Side-chain edits in a minibinder against an LprI-like domain

A tyrosine on one of the target's helices marks the middle of this site, where two helices of an 83-residue minibinder meet around its ring. The target is a lysozyme inhibitor LprI-like N-terminal domain-containing protein from Pseudomonadota, possibly represented here by a single domain. All structures and outcomes below come from computation, not measurement.

Target sequence: MAATATADQRLNNVYDGLVNALKHPKGPDDARDDPEILKRLIAAERAWIAFRDAECSYQSTVALGGTGEGYANNACLYNQTKARVRALTAPDAPQNAR

Starting binder sequence: SEEEDLKKMIPALYDLISFAEEFKAEVESGKYPGEKGKKLIPAIDDLIAATEKVLADKSLVTEETVLALFSRFIQIVKAARAN

A model of the two together, with the target as the first chain:
Amino acid sequence: MAATATADQRLNNVYDGLVNALKHPKGPDDARDDPEILKRLIAAERAWIAFRDAECSYQSTVALGGTGEGYANNACLYNQTKARVRALTAPDAPQNAR
Amino acid sequence: SEEEDLKKMIPALYDLISFAEEFKAEVESGKYPGEKGKKLIPAIDDLIAATEKVLADKSLVTEETVLALFSRFIQIVKAARAN
Repeated sequence: MAATATADQRLNNVYDGLVNALKHPKGPDDARDDPEILKRLIAAERAWIAFRDAECSYQSTVALGGTGEGYANNACLYNQTKARVRALTAPDAPQNAR
Repeated sequence: SEEEDLKKMIPALYDLISFAEEFKAEVESGKYPGEKGKKLIPAIDDLIAATEKVLADKSLVTEETVLALFSRFIQIVKAARAN
């Protein structure tokens, strides 16, 4: 579904931007802290993607075996991915508050 | 294509109504031990009515609308099964 693919692309773009920013710290305080922040961001995002995919596969069983199973899966992926983009772009996210 | 996407979305909306009606019957029968399920009956009815409204007006059959309706159903089922 195009909407779900677009949300996923936005998440990847946001994530890649955060990784790049943490690899290019702006000053001494950021240079001290950004490597550990980056490491923990990478680990958190990998775990979150694995959770999203498994959870949405489980939730799609509300329409198991029907035409709607794929739509249920995509609806779950779409909503979770949008929420993750909002979380990673929030002003109070650790990498954004520094 | 847009026409092919519409042809797939309409059957999915009929499936959604079928699954929502079946789930409503399960909630009404007491299959889920918490009383939360019974408090969700109006939400199930509203979802079915919203889906029927979309089926009655093909201009409302869009990917975003369809995904929103399925998301509503998922949330209802999750709430009904939560402890």

At the start, binder Met9 and Ala12 on helix 1 join Val66 and Phe70 on helix 3 around that tyrosine, target Tyr71. Helix 1 also reaches the target loop at Thr67, while helix 3 runs from target Met1 across to Gln59 and Val62. Each trial edits the working design, meaning the best so far, and is compared with it.

Trial 1. Binder phenylalanine 19 changes to asparagine, leucine 67 to phenylalanine and phenylalanine 73 to tyrosine. Phe19 on helix 1 touches target Ala63; on helix 3, Leu67 lies against target Met1, Asn74, Ala75 and Tyr78, and Phe73 against Val62. The combination is predicted to be beneficial and becomes the working design. Those contacts persist, and Phe67 also reaches target Tyr71. The binder Pro11 backbone takes over hydrogen bonding to target Thr67 from Asp15, which now touches target Gly66. The new ring may fill its site better, though no edit is isolated.

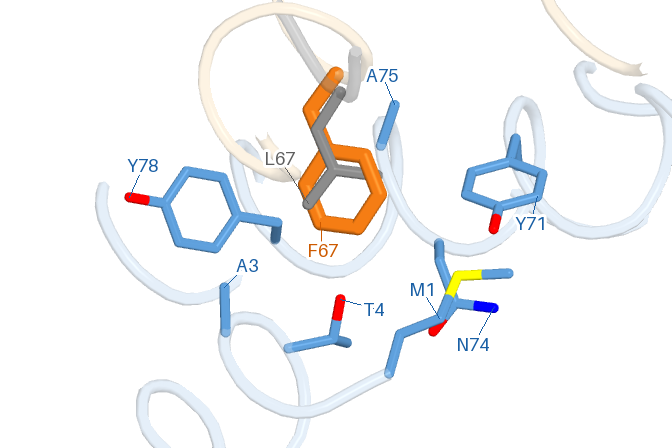
Binder leucine 67 (gray) to phenylalanine (orange), with target residues including Met1, Tyr71 and Tyr78 in blue. These views use one predicted model apiece and draw its polar contacts as dashes; the text counts only contacts that most of the models share.

Trial 2. Binder lysine 8, on helix 1 against target Tyr71, changes to isoleucine, and phenylalanine 67, which touches the same ring, returns to leucine. The variant ranks far lower. Ile8 still meets Tyr71, whereas Leu67 loses it while keeping its other partners. Lost aromatic packing is a plausible cause, but Ile8 may contribute.

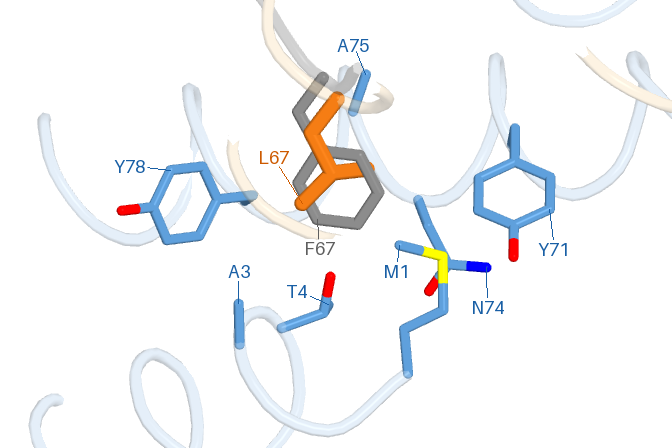
Binder phenylalanine 67 to leucine, beside target Met1, Tyr71 and Tyr78.

Trial 3. The binder edits are alanine 12 to threonine, aspartate 15 to histidine and phenylalanine 67 to valine. Ala12 and Phe67 touch target Tyr71, and Asp15 hydrogen bonds to the target Gly68 backbone. A large predicted loss follows, with no reliable placement of the binder. Crowding at 12, an altered polar group at 15 or shorter reach at 67 could each be responsible.

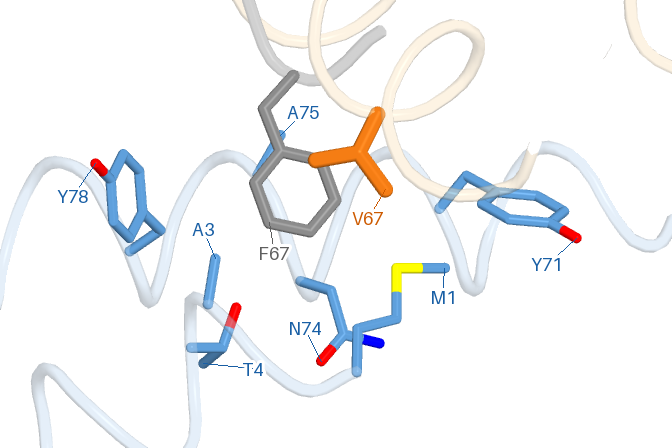
Binder phenylalanine 67 to valine, with target Tyr71, Asn74, Ala75 and Tyr78.

Trial 4. Binder lysine 8 changes to histidine, alanine 12 to leucine and tyrosine 73 to glutamate. Lys8 and Ala12 rest on target Tyr71, and Tyr73 on target Val62. The set is predicted to be strongly deleterious, and the complex is uncertain. Leucine may be too bulky beside the target ring, and a charged glutamate seems a poor partner for valine.

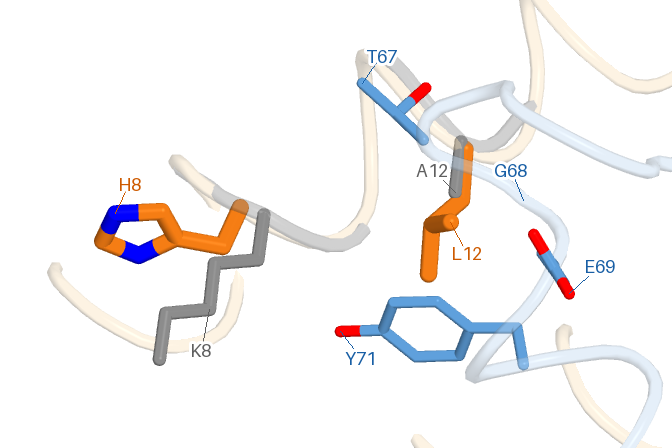
Binder alanine 12 to leucine and lysine 8 to histidine, laid onto the earlier design's pose near target Thr67, Gly68 and Tyr71.

Trial 5. This trial takes binder lysine 8 to methionine, glutamate 64 to leucine and phenylalanine 67 to threonine. Lys8 and Phe67 contact target Tyr71, while Glu64 on helix 3 hydrogen bonds to target Tyr78. The result ranks far lower. Met8 and Leu64 only graze the target, Thr67 keeps just Ala75 and Tyr78, and binder Glu63 loses its packing against target Ala3. This end of the interface appears to loosen.

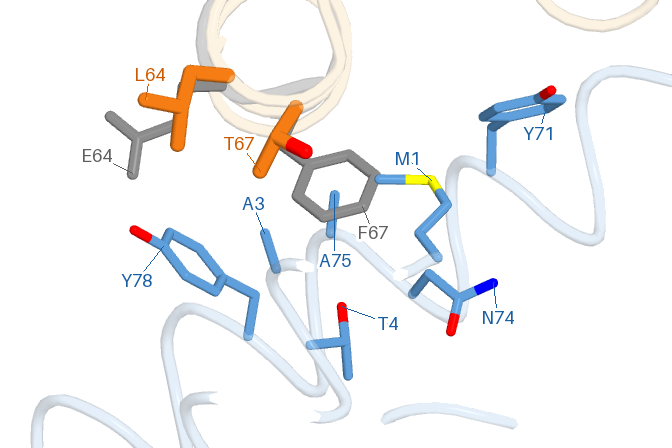
Binder phenylalanine 67 to threonine and glutamate 64 to leucine, near target Ala3, Tyr71 and Tyr78.

Trial 6. Binder aspartate 5 changes to serine, phenylalanine 67 to tyrosine and isoleucine 74 to leucine. Asp5 on helix 1 brushes target Tyr71, Phe67 reaches from Tyr71 to Tyr78, and Ile74 on helix 3 meets target Gln59, Val62 and Ala72. The predicted loss is large, and no dependable interface emerges. The added hydroxyl at 67 or the shifted branch at 74 may fit poorly.

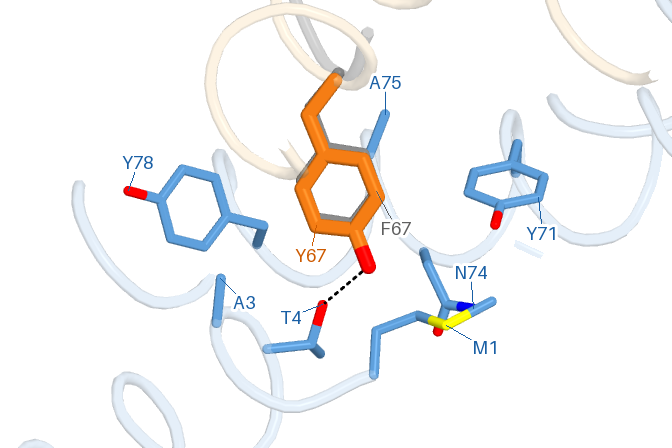
Binder phenylalanine 67 to tyrosine, among target Met1, Tyr71, Asn74 and Tyr78.

Trial 7. Binder aspartate 15, hydrogen bonded to the target Gly68 backbone, changes to tyrosine, and glutamate 64, hydrogen bonded to target Tyr78, to leucine. The pair ranks lower. Tyr15 lies against target Ala63 and Gly68 and bonds to the backbone of target Leu64, while binder Leu64 rests on Tyr78. Binder Pro11 loses its bond to target Thr67, and binder Asn19 its contact with Ala63. The new interactions apparently do not repay those lost.

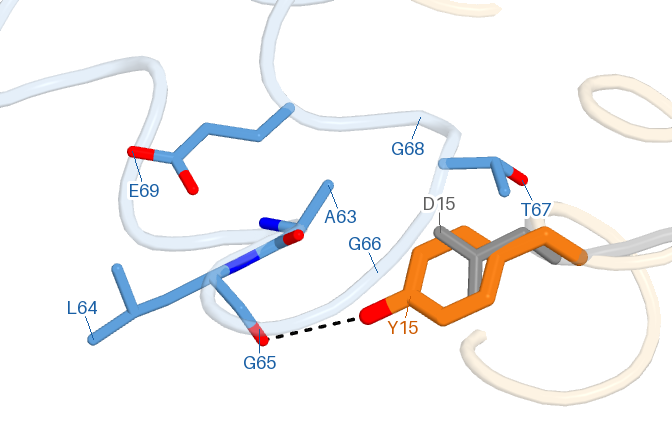
Binder aspartate 15 to tyrosine, along target Ala63 through Glu69.

Trial 8. Binder alanine 12, against target Tyr71, changes to leucine, and aspartate 15, against target Gly66 and Gly68, to asparagine. These edits are predicted to be strongly deleterious, leaving the binder's position unresolved. Leu12 also appears in trial 4, which suggests crowding, although removing the charge at 15 may matter too.

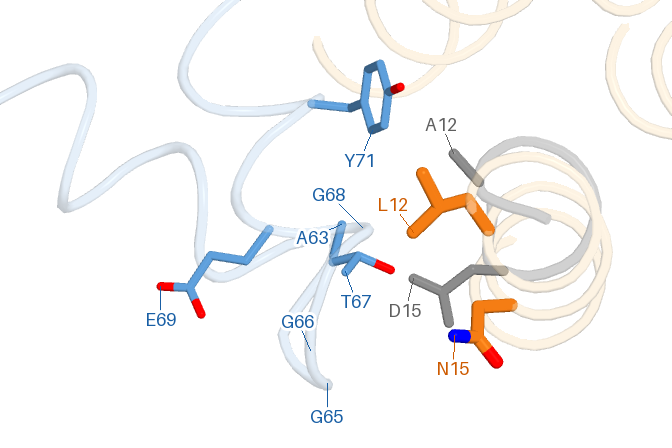
Binder aspartate 15 to asparagine and alanine 12 to leucine, by target Gly66, Gly68 and Tyr71.

Trial 9. Two binder neighbors of target Tyr71 change, alanine 12 to glycine and phenylalanine 67 to leucine. The outcome is a large predicted loss without a trustworthy pose. Glycine removes a methyl group and tends to destabilize helices, which may compound the loss of the ring at 67.

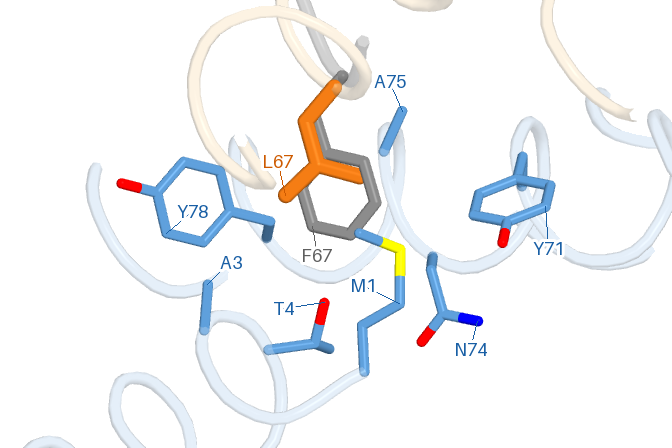
Binder phenylalanine 67 to leucine, facing target Tyr71, Asn74, Ala75 and Tyr78.

Trial 10. The binder edits are aspartate 5 to tryptophan, serine 71 to tyrosine and isoleucine 74 to serine. Asp5 skims target Tyr71; on helix 3, Ser71 hydrogen bonds to target Asn79, and Ile74 covers target Gln59, Val62 and Ala72. The variant ranks far lower and cannot be placed reliably. Removing the nonpolar bulk at 74 is one possible cause, inseparable here from the added rings.

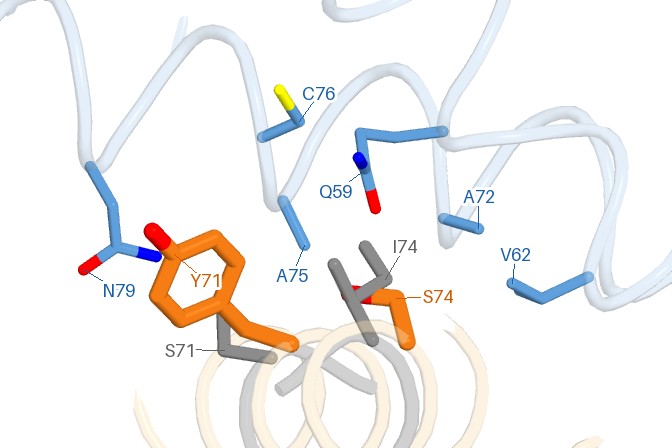
Binder isoleucine 74 to serine and serine 71 to tyrosine, with target Gln59, Val62, Ala72 and Asn79.

Trial 11. Binder valine 66 changes to lysine and phenylalanine 70 to valine. Both original residues touch target Tyr71, and Phe70 also covers target Gly68 and Ala72. A large predicted loss results, with the new contacts uncertain. A charge at 66 and a smaller side chain at 70 probably disrupt the nonpolar enclosure of the target ring.

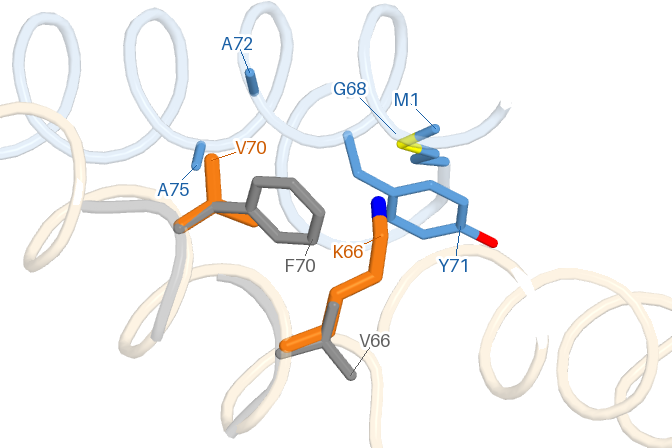
Binder phenylalanine 70 to valine and valine 66 to lysine, laid onto the earlier design's pose by target Gly68, Tyr71 and Ala72.

Trial 12. Binder aspartate 5, at the edge of target Tyr71, changes to glutamate, and threonine 65, a helix 3 residue without a consistent target partner, to valine. The pair gives a predicted gain and is carried forward. Glu5 remains marginal and Val65 makes no lasting contact, but binder Asp15 regains a hydrogen bond to the target Thr67 backbone. The edited residues' own contacts do not explain the gain.

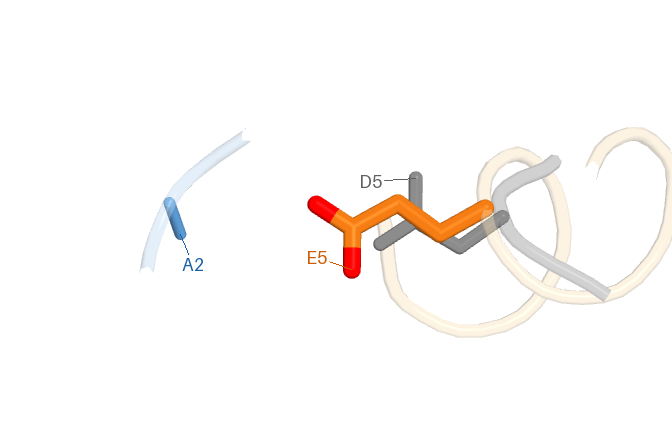
Binder aspartate 5 to glutamate, shown with target Ala2.

Trial 13. Binder methionine 9 changes to isoleucine, aspartate 15 to tyrosine and phenylalanine 70 to tryptophan. Met9 and Phe70 flank target Tyr71, and Asp15 bonds to the backbone of target Thr67 and Gly68. The set is predicted to be strongly deleterious, with no settled arrangement. Tyr15 may disturb the loop contacts as in trial 7, and tryptophan may overfill position 70.

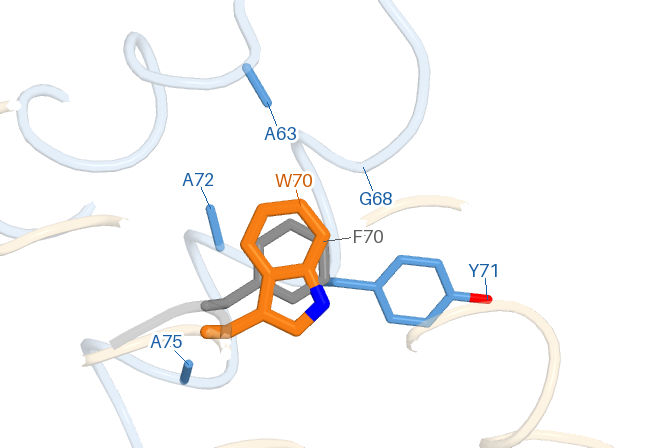
Binder phenylalanine 70 to tryptophan, next to target Gly68, Tyr71 and Ala72.

Trial 14. Binder aspartate 15 changes to arginine and glutamate 63, on helix 3, to tryptophan. Both acids hydrogen bond to the target backbone, Asp15 at Thr67 and Gly68, and Glu63 at Ala2 and Ala3. The variant ranks far lower, and its pose is doubtful. Neither replacement can accept hydrogen bonds from backbone amides as a carboxylate does, which may explain the loss.

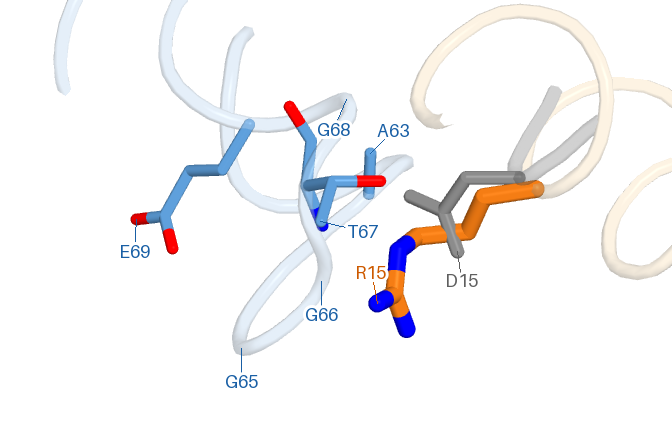
Binder aspartate 15 to arginine, laid onto the earlier design's pose near target Gly66, Thr67 and Gly68.

Trial 15. This trial takes binder lysine 8 to arginine, glutamate 63 to lysine and phenylalanine 67 to methionine. Lys8 now only brushes target Tyr71, Glu63 bonds to target Ala2 and Ala3, and Phe67 meets target Met1, Asn74, Ala75 and Tyr78. The predicted loss is large, and the interface is undefined. A positive charge probably suits the start of a target helix poorly, and flexible methionine may not substitute for a flat ring.

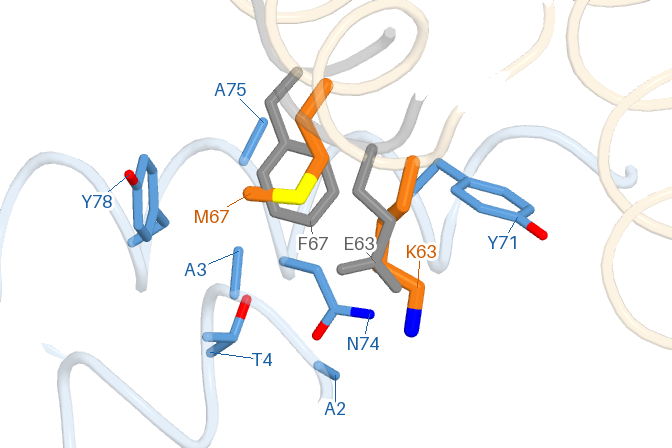
Binder phenylalanine 67 to methionine and glutamate 63 to lysine, with target Ala2, Ala3, Asn74 and Tyr78.

Trial 16. Binder glutamate 63 changes to valine, phenylalanine 70 to glutamine and serine 71 to methionine. The original residues meet, respectively, the target's amino terminus, its Tyr71 patch and its Asn79. Together the edits rank far lower and yield no credible placement. Losing the backbone bonds at 63 and the ring at 70 could account for this; the effect of binder Met71 is unknown.

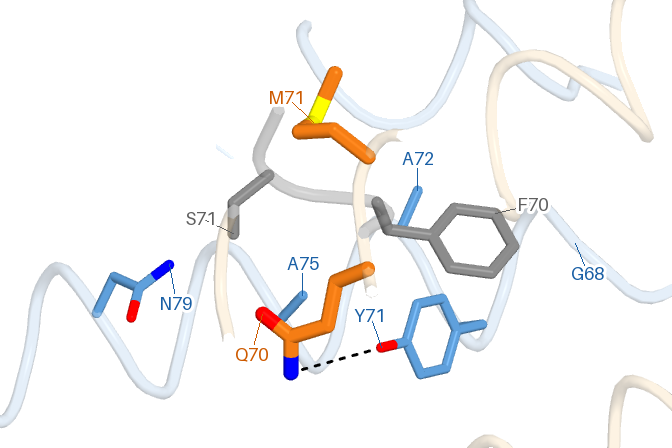
Binder phenylalanine 70 to glutamine and serine 71 to methionine, near target Tyr71, Ala72 and Asn79.

Trial 17. The sole edit is binder phenylalanine 67 to serine, at the patch formed by target Met1, Asn74, Ala75 and Tyr78. It is predicted to be strongly deleterious, and the binder no longer has a reliable pose. This isolates the importance of position 67, where a small polar side chain presumably leaves the largely nonpolar patch uncovered.

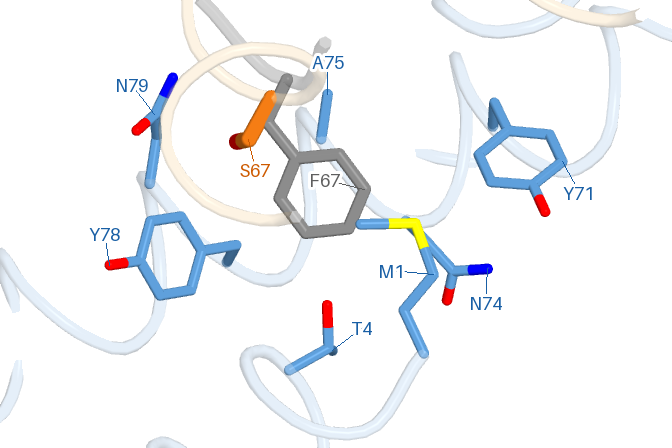
Binder phenylalanine 67 to serine, beside target Met1, Asn74, Ala75 and Tyr78.

Trial 18. Binder aspartate 15, bonded to the backbone of target Thr67 and Gly68, changes to glutamate, and isoleucine 74, against target Gln59 and Ala72, to leucine. The pair brings a large predicted loss, and new contacts cannot be assigned. Because charge and hydrophobicity are preserved, side-chain length or branching likely matters at one or both positions.

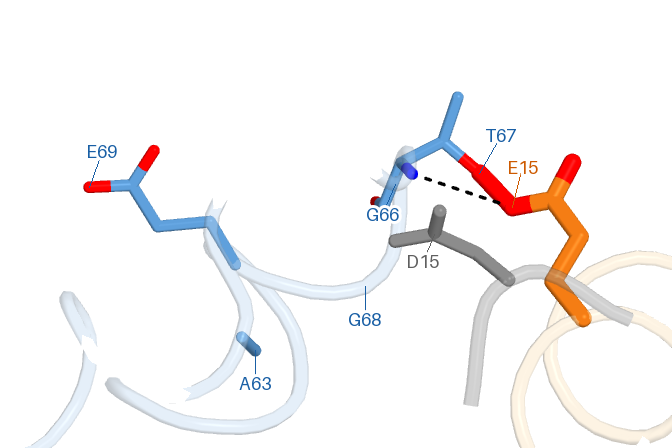
Binder aspartate 15 to glutamate, with target Gly66, Thr67 and Gly68.

Trial 19. Binder serine 71, hydrogen bonded to target Asn79, changes to tryptophan. The edit is predicted to be beneficial and is kept. Trp71 gives up that bond but lies against target Ala75, Cys76 and Asn79, and binder Phe67 gains contact with target Ala3. Broad packing by the indole ring appears to be worth more here than the serine's hydrogen bond.

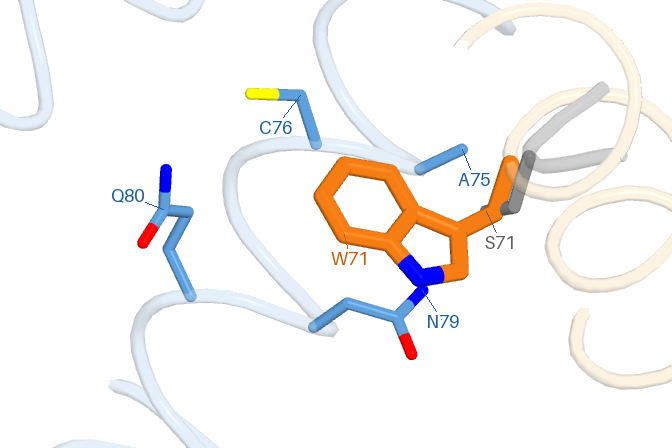
Binder serine 71 to tryptophan, facing target Ala75, Cys76, Asn79 and Gln80.

The design from trial 19 is the best overall. It ranks far higher than the start, and its interface is predicted with confidence. It carries Asn19, Phe67 and Tyr73 from trial 1, Glu5 and Val65 from trial 12, and Trp71.

Final binder sequence: SEEEELKKMIPALYDLISNAEEFKAEVESGKYPGEKGKKLIPAIDDLIAATEKVLADKSLVTEEVVFALFWRYIQIVKAARAN

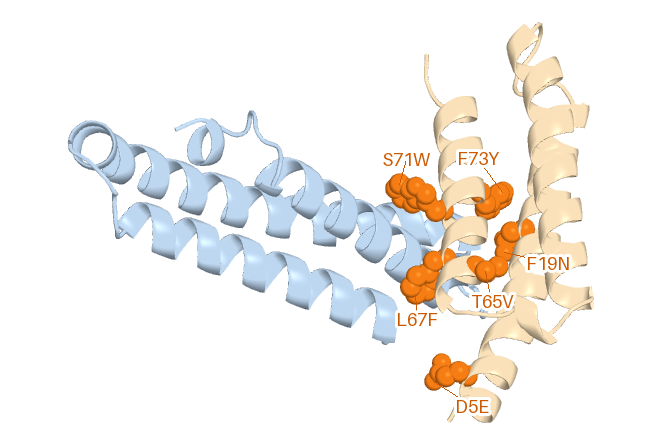
The final complex, with the target in pale blue, the binder in pale orange and side chains that differ from the start as orange spheres.

Against this target, the predictions favor an aromatic face on binder helix 3. The clearest evidence is for phenylalanine at 67, between target Met1, Tyr71 and Tyr78, and tryptophan at 71, over target Ala75, Cys76 and Asn79, since each outranks serine in a single-edit comparison. Binder Phe70, Val66, Met9 and a small Ala12 enclose target Tyr71, while binder Tyr73, Ile74, Val77 and Lys78 extend the packing toward target Gln59 and Val62.

At the edges, the predictions favor acidic binder side chains: Asp15 for the backbone of target Thr67 and Gly68, Glu63 for that of Ala2 and Ala3, and Glu64 for Tyr78. They argue against replacing Phe67, resizing Ala12 or Phe70, reshaping Ile74, putting charges at 66 or 73, or substituting those acids, even aspartate with glutamate. Apart from serine at 67, these cautions rest on combined edits, so the cost of each change alone remains uncertain.